Client: The target is methionyl-tRNA formyltransferase from Bacillaceae: MIITDIEELYKKLINAWNIADAREMSNLFSLDGVMIGYDGSLEVGRESMFEHLRPVFESHRTATFVYKVKEVSFLNENTALLRSIAGMIPPDQSTINPSVNTHHTLVVELKEEKWQIRLFQNTPALFHGRPELVDQITKELEETLNI

The starting design is a 94-residue minibinder: SEEEERKERVIRSARLIIEAVLMMYQYGVGFFYALLSDEEKDRRALASASSALRSYLYSSVAAGDITEDEADELYDYFMDELREMIREYRRRRR

Backbone model:
């Protein structure tokens, strides 16, 4: 069980979003994988994800993710969890917009010698009324960018 | 002062609210918002911001962090700011 295999899968997911490649992104999921977006929208199945992501990427200049992996845990030899914090940089800015900082959680599974995403969850990290906690996450993410 | 710090926290939190609404609308962060027409995006962004700001600002009055007059002023200020941000966003997409 190799932690870097799980981290590489997550890196590929983030890179696919950041280059706006809906096919590359959806292909990282298992056939019956699940994606829960920042606004709580739910996509079930690899094909459904592609059909949802494609018009999003076609109709918007999307913000890019920056991230820091916080935990990788193996539940068994074929199942792992990854947890990260992430922030977004809008295309007309060079810095993180802290209003949409988030936690990412992945459940990944090994099938036929290939790690695939079974669940991706994006959970807003707004800390309602506690902007100092927003600052803390933002600072931690900025340190990964050497800013 | 402690009063100034409490008010500043309220102001910063209110700004985060309107910016999150805009980010969901502008940059595909909210998948639901991303697929709406421009007219529906504007209507929902303004309605969402209005509801969230009222809830937050007037709960802050009840908590004693700001006065009712301050909440009224901040509400108007941030709603006007969001309207300007939406106008600028439309201009860029032209």
């Amino acid at each position: 069980m190799i932690i870097t295999d799980i981290e590489e899968l997550y890196k590929k997911l983030i890179n696919a979003w950041n280059i706006a490649d809906a096919r590359e992104m959806s292909n990282l999921f298992s056939l019956d994988g699940v994606m829960i977006g920042y606004d709580g929208s739910l996509e079930v199945g690899r094909e459904s994800m592609f059909e949802h992501l494609r018009p999003v990427f076609e109709s918007h200049r999307t913000a890019t993710f920056v991230y820091k992996v916080k935990e990788v845990s193996f539940l068994n030899e074929n199942t792992a969890l990854l947890r990260s914090i992430a922030g977004m940089i809008p295309p007309d800015q060079s810095t993180i917009n802290p209003s949409v900082n988030t936690h990412h959680t992945l459940v990944v599974e090994l099938k036929e010698e290939k790690w695939q995403i079974r669940l991706f969850q994006n959970t807003p990290a707004l800390f309602h009324g506690r902007p100092e906690l927003v600052d803390q996450i933002t600072k931690e993410l900025e340190e990964t960018l050497n800013i | 002062s402690e009063e100034e710090e409490r008010k500043e926290r309220v102001i910063r939190s209110a700004r985060l609210i309107i910016e999150a609404v805009l980010m969901m609308y502008q940059y595909g962060v909210g998948f639901f918002y991303a697929l709406l027409s421009d007219e529906e995006k504007d209507r929902r962004a303004l309605a969402s911001a209005s509801s969230a700001l009222r809830s937050y600002l007037y709960s802050s009055v009840a908590a004693g962090d700001i006065t009712e007059d301050e909440a009224d002023e901040l509400y108007d200020y941030f709603m006007d700011e969001l309207r300007e941000m939406i106008r600028e966003y439309r201009r860029r997409r032209r």

How does it sit?

Consultant: Every structure and binding effect we discuss is computed, not measured. The binder's first helix runs from target Glu132 and Asp135 to the target loop bearing Pro90, Ser99 and Val100. The binder's following loop sets Val29 and Phe31 against a largely hydrophobic surface that includes target Trp17, Tyr38 and Met88. Each round mutates the binder's parent sequence, meaning the best design so far.

Client: Round 1 is Leu16Arg with Tyr89Arg. Leu16 rests on target Pro98, Ser99 and Val134; Tyr89 makes no lasting contact. Up, down, or flat: where does predicted binding go?

Consultant: Down, sharply. Arg16 forms a salt bridge with target Asp135 but leaves target Pro98 and Val134. The charge pair probably cannot replace that nonpolar packing, though Tyr89Arg may contribute.

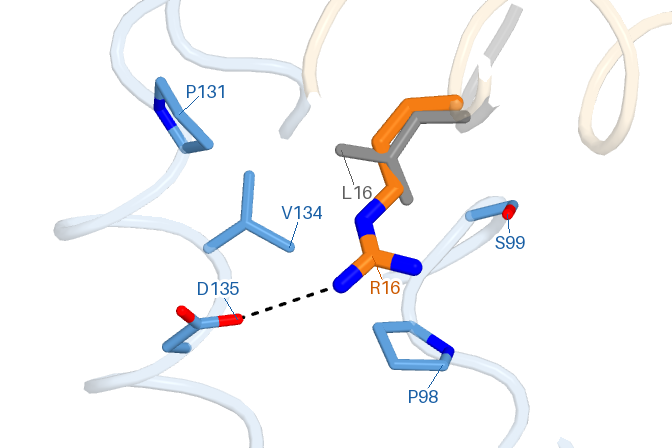
Leu16Arg near target Pro98, Val134 and Asp135, with the old side chain gray, the new one orange and target residues blue. Each close-up shows one of several predicted models, with close polar atoms joined by dashes; the text goes by what most predictions agree on, which may be fewer bonds.

Client: In round 2, how's binding affected by Ser13His with Glu19Tyr? Ser13 grazes target Gly129, Arg130 and Pro131, and Glu19 grazes target Asn97 and Ser99.

Consultant: Very negatively, in the prediction. His13 packs against target Gly129, while Tyr19 only brushes target Ser99. One or both rings may be too bulky here.

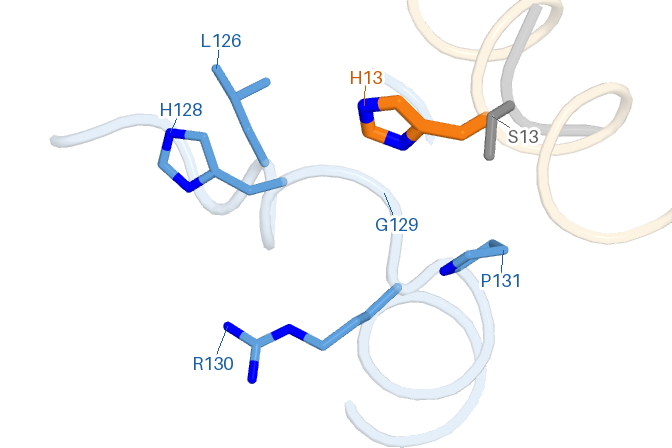
Ser13His beside target His128, Gly129 and Pro131.

Client: Consider round 3, Arg9Lys with Tyr56Phe. Arg9 pairs with target Glu132 and hydrogen-bonds to the backbone of target Gly129, which Tyr56 also touches. Does this raise, lower, or preserve binding?

Consultant: Raises it, as modelled, and both mutations enter the parent sequence. Lys9 loses the hydrogen bond, keeps the salt bridge and lies against target Pro131; Phe56 still meets target Gly129. Better nonpolar packing may explain it, but neither mutation can be credited alone.

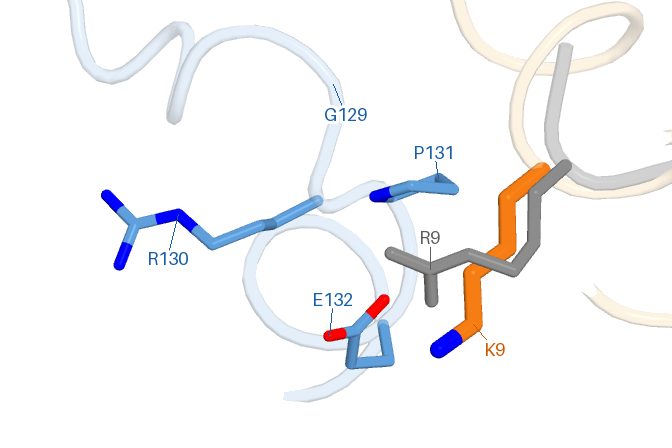
Arg9Lys beside target Gly129, Pro131 and Glu132.

Client: Round 4 is Leu16Gln with Ala34Tyr. Leu16 covers target Pro98, Ser99 and Val134, and Ala34 touches target Val56. Is binding up, down, or flat?

Consultant: Predicted far down. Gln16 keeps only target Val134. Tyr34 adds target His60, but binder Leu35 loses target Pro55 and Val56. New hydrogen bonds elsewhere apparently cannot repay the lost packing.

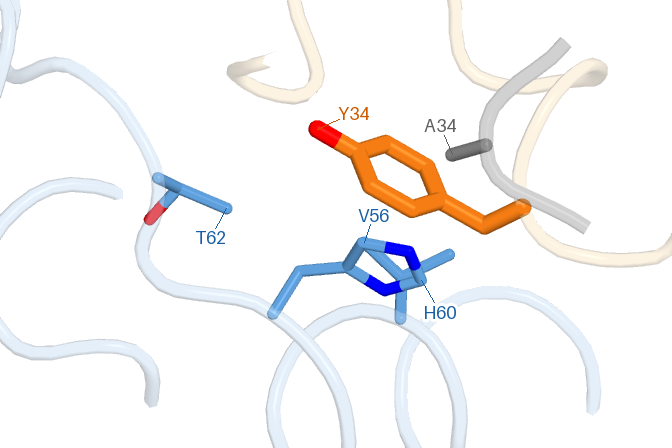
Ala34Tyr near target Val56, His60 and Thr62.

Client: How's binding affected by round 5, Ser13Thr with Ser59His? Ser13 skims the target loop around Gly129, and Ser59 has no stable contact.

Consultant: Negatively, by a large computed margin. Thr13 presses on target Gly129, and His59 stays unengaged. Threonine's branch might crowd the loop, or histidine might disturb the binder's second helix; the contacts don't settle it.

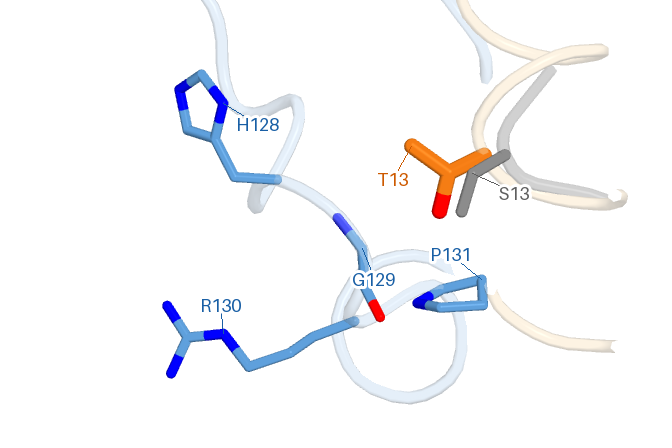
Ser13Thr beside target Gly129, Arg130 and Pro131.

Client: Consider Ser13Leu with Gly30Asn for round 6. Ser13 skims that same loop, and Gly30 brushes target Asp39. Is binding raised, lowered, or preserved?

Consultant: Predicted to be greatly lowered. The binder cannot be placed reliably, so there are no new contacts to interpret. Crowding at either small residue is only a guess.

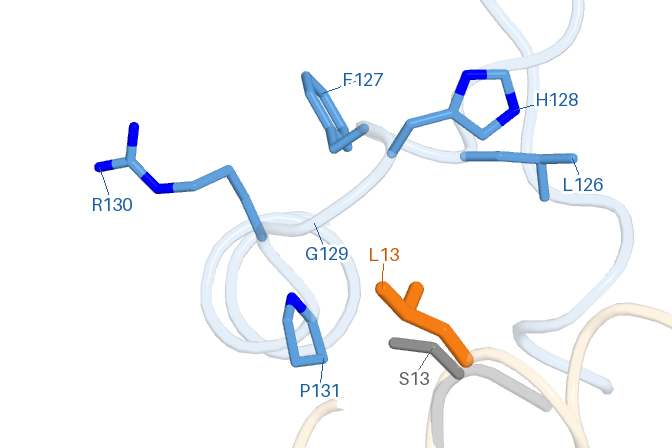
Ser13Leu with the target stretch from Leu126 to Pro131.

Client: Round 7 is Gly30Met with Ala34Met. Gly30 lies near target Asp39, and Ala34 against target Val56. Up, down, or flat?

Consultant: Down, in the prediction. Met30 gains nothing. Met34 reaches target His60, but binder Lys41 loses its hydrogen bond there, and binder Phe32 loses its backbone bond to target Asp39. The longer side chains may shift the binder's loop.

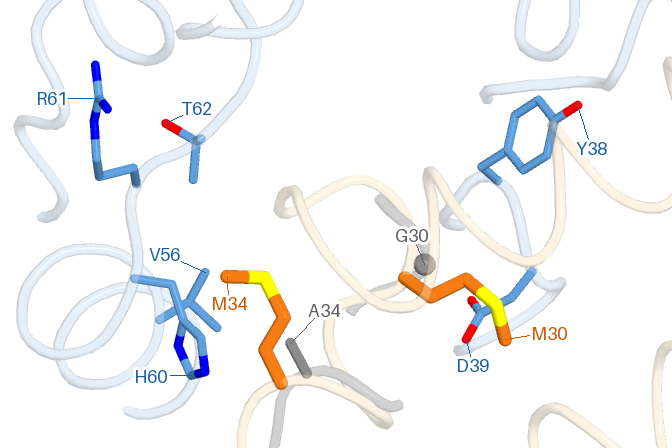
Gly30Met and Ala34Met near target Asp39, Val56 and His60.

Client: In round 8, how's binding affected by Ala20Thr with Met23His? Ala20 touches target Ser99 and bonds to it through the backbone; Met23 lies on target Pro90, Asn97 and Val100.

Consultant: Very negatively, as modelled. Thr20 bonds to the backbone of target Ser99 and touches target Leu126. His23 trades its packing for hydrogen bonds to target Asn97 and Ser99, probably a poor exchange on a partly nonpolar surface.

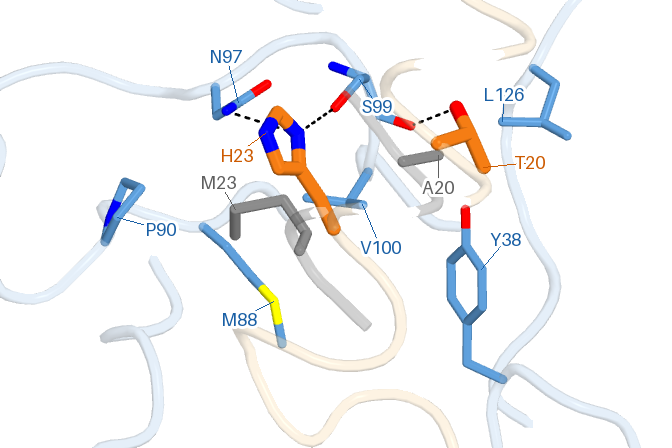
Met23His and Ala20Thr among target Pro90, Asn97, Ser99 and Leu126.

Client: Consider round 9, Ala20Gly with Phe31Pro. Ala20 sits on target Ser99, and Phe31 among target Trp17, Met35, Gly37, His52 and Leu53. Does this raise, lower, or preserve predicted binding?

Consultant: Lowers it. Gly20 keeps only its backbone bond. Pro31 retains target Gly37 and His52, hydrogen-bonding to the latter, but seems too small to fill the pocket.

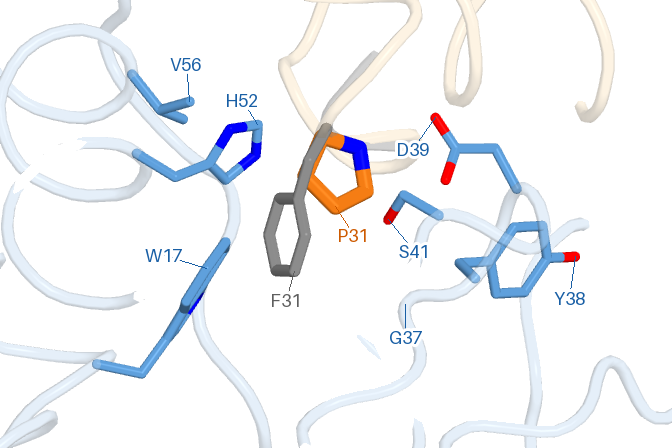
Phe31Pro near target Trp17, Gly37 and His52.

Client: Round 10 is Leu35Ala with Ser59Tyr. Leu35 leans on target His52, Pro55 and Val56; Ser59 has no regular target partner. Up, down, or flat?

Consultant: Computed binding goes down. Neither new residue holds the target, and hydrogen bonds to target Asp39 and His60 disappear. Leucine plausibly braces the binder's loop.

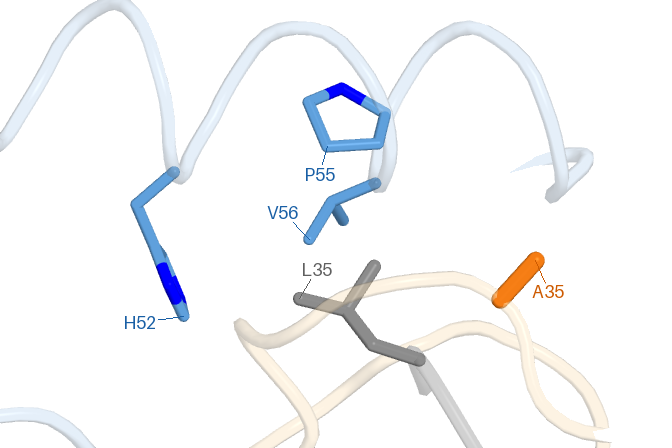
Leu35Ala opposite target His52, Pro55 and Val56.

Client: How's binding affected by Ala20Pro with Phe32Met in round 11? The old residues make backbone hydrogen bonds to target Ser99 and Asp39, respectively.

Consultant: Negatively, with a large predicted loss. Met32 keeps its bond and adds packing there. Pro20 touches target Ser99 and Val100 but loses its bond and, lacking an amide hydrogen, probably distorts the helix.

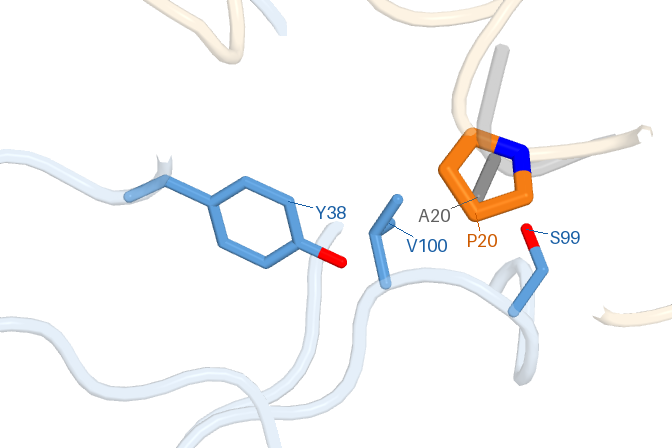
Ala20Pro near target Tyr38, Ser99 and Val100.

Client: Consider round 12, Val29Ile with Phe32Ser. Val29 contacts target Tyr38, Met88 and Val100, while Phe32 holds target Asp39 through its backbone. Is binding raised, lowered, or preserved?

Consultant: Raised, by prediction, and both mutations join the parent sequence. Ile29 keeps valine's contacts and also reaches target Trp17. Ser32 adds a side-chain hydrogen bond to target Asp39. Fuller hydrophobic packing and a hydroxyl suited to the carboxylate could each help.

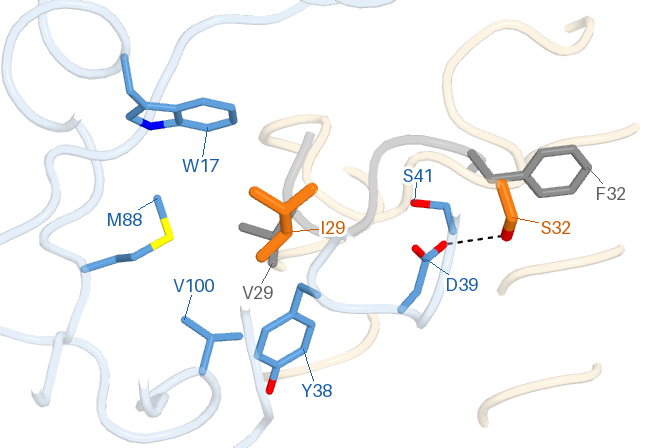
Val29Ile and Phe32Ser with target Trp17, Tyr38, Asp39 and Met88.

Client: Round 13 is Glu8Arg with Arg94Gln. Neither old residue consistently touches the target. Up, down, or flat?

Consultant: Essentially flat in the prediction, so the parent sequence stays. The new residues also remain off the interface, which probably explains it.

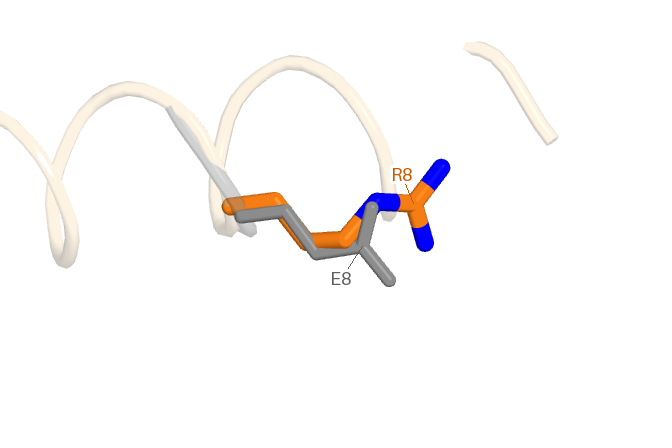
Glu8Arg, with no target residue close enough to draw.

Client: In round 14, how's binding affected by Lys9His with Ile29Ser? Lys9 engages target Pro131 and Glu132; Ile29 meets target Trp17, Tyr38, Met88 and Val100.

Consultant: Very negatively, as computed. His9 keeps target Pro131 but loses the salt bridge, and Ser29 touches only target Trp17 and Val56. Losing charge and losing hydrophobic bulk are both plausible costs.

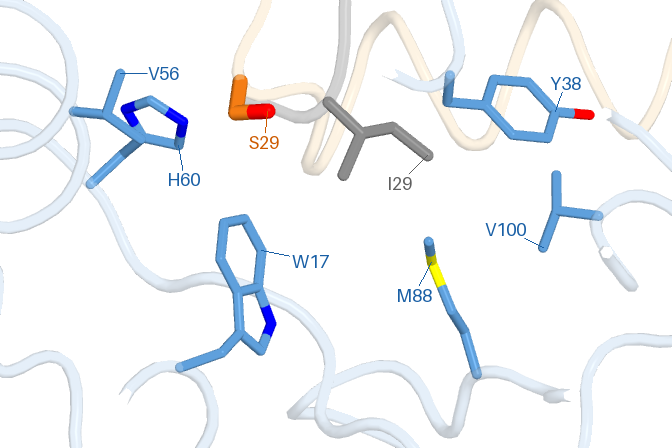
Ile29Ser among target Trp17, Tyr38, Val56 and Met88.

Client: Consider Met23Tyr with Ala34Ser for round 15. Met23 spans target Pro90, Asn97 and Val100; Ala34 now just grazes target Val56 and His60. Does this raise, lower, or preserve predicted binding?

Consultant: Lowers it greatly. Ser34 makes a backbone bond to target His60, but Tyr23 keeps only target Asn97, and binder Ala20 leaves target Ser99. The rigid ring may displace the helix.

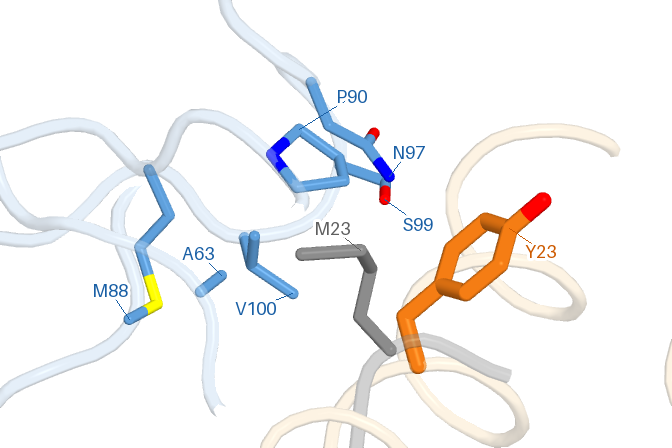
Met23Tyr near target Pro90, Asn97 and Val100.

Client: Round 16 is Met24Glu with Ala34Leu. Met24 rests against target Tyr38, and Ala34 skims target Val56 and His60. Up, down, or flat?

Consultant: Down, as modelled. Glu24 still meets target Tyr38, and Leu34 engages target Val56 and His60, but binder Lys41 loses its bond to the latter. That loss, or placing a charge near target Asp39, may be responsible.

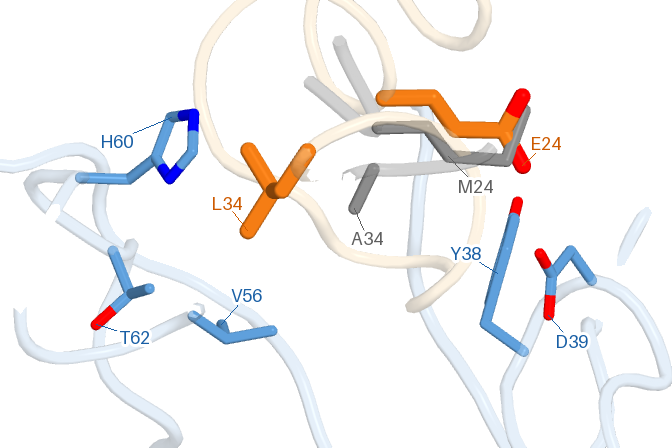
Ala34Leu and Met24Glu with target Tyr38, Asp39, Val56 and His60.

Client: How's binding affected by round 17, Met23Ser with Phe31Glu? Met23 covers target Pro90, Asn97 and Val100; Phe31 nestles among target Trp17, Met35, His52 and Leu53.

Consultant: Negatively, with a steep predicted drop. Ser23 bonds to target Asn97 and Glu31 to target His52, but they abandon target Pro90, Val100, Met35 and Leu53. Polar contacts again seem poor substitutes for packing.

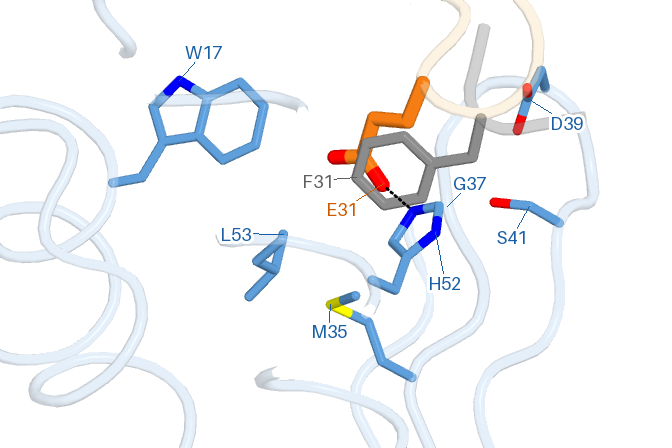
Phe31Glu among target Trp17, Met35, His52 and Leu53.

Client: Consider round 18, Ser13Asn with Leu35Ile. Ser13 brushes the target's Gly129 loop, and Leu35 touches target Pro55 and Val56. Is binding raised, lowered, or preserved?

Consultant: Predicted to be much lower. Asn13 bonds to the backbone of target Gly129, while Ile35 loses target Val56. Extra bulk or altered branching may fit poorly, though these modest contact changes hardly explain so large a fall.

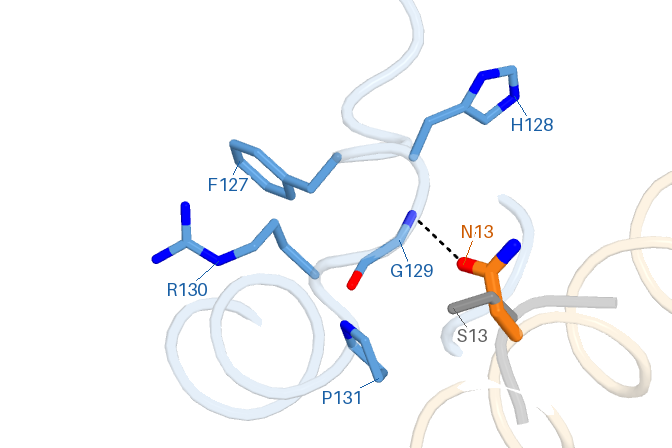
Ser13Asn beside target His128, Gly129 and Arg130.

Client: Which design is best overall?

Consultant: The one carrying Arg9Lys, Val29Ile, Phe32Ser and Tyr56Phe. It is predicted to bind far better than the start, with a confidently modelled interface. Its sequence is: SEEEERKEKVIRSARLIIEAVLMMYQYGIGFSYALLSDEEKDRRALASASSALRSFLYSSVAAGDITEDEADELYDYFMDELREMIREYRRRRR

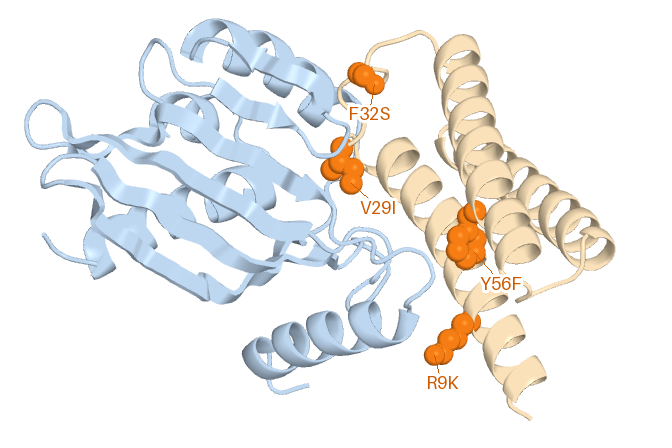
The final complex, with the target pale blue, the binder pale orange and side chains that differ from the start as orange spheres.

Client: What does this target want from a binder?

Consultant: Mutations come in pairs here, so individual preferences are inferences. The predictions favor a hydrophobic binder loop: Ile29 against target Trp17, Tyr38, Met88 and Val100, aromatic Phe31 in the neighboring pocket, and Leu35 on target Pro55 and Val56. Along the first helix, they favor keeping nonpolar Leu16, Met23 and Met24, with small Ala20 against target Ser99.

Around that packing, the favored binder has positive Lys9 at target Glu132, the Ser32 hydroxyl at target Asp39, and Phe56 on target Gly129. Binder Arg12, Tyr27 and Lys41 also make contacts, though no round mutates them.

The predictions disfavor trading hydrophobic packing for polar contacts, and putting proline in the first helix. Every variant that enlarges binder Ser13, Gly30 or Ala34 also fares worse, so those positions seem best kept small.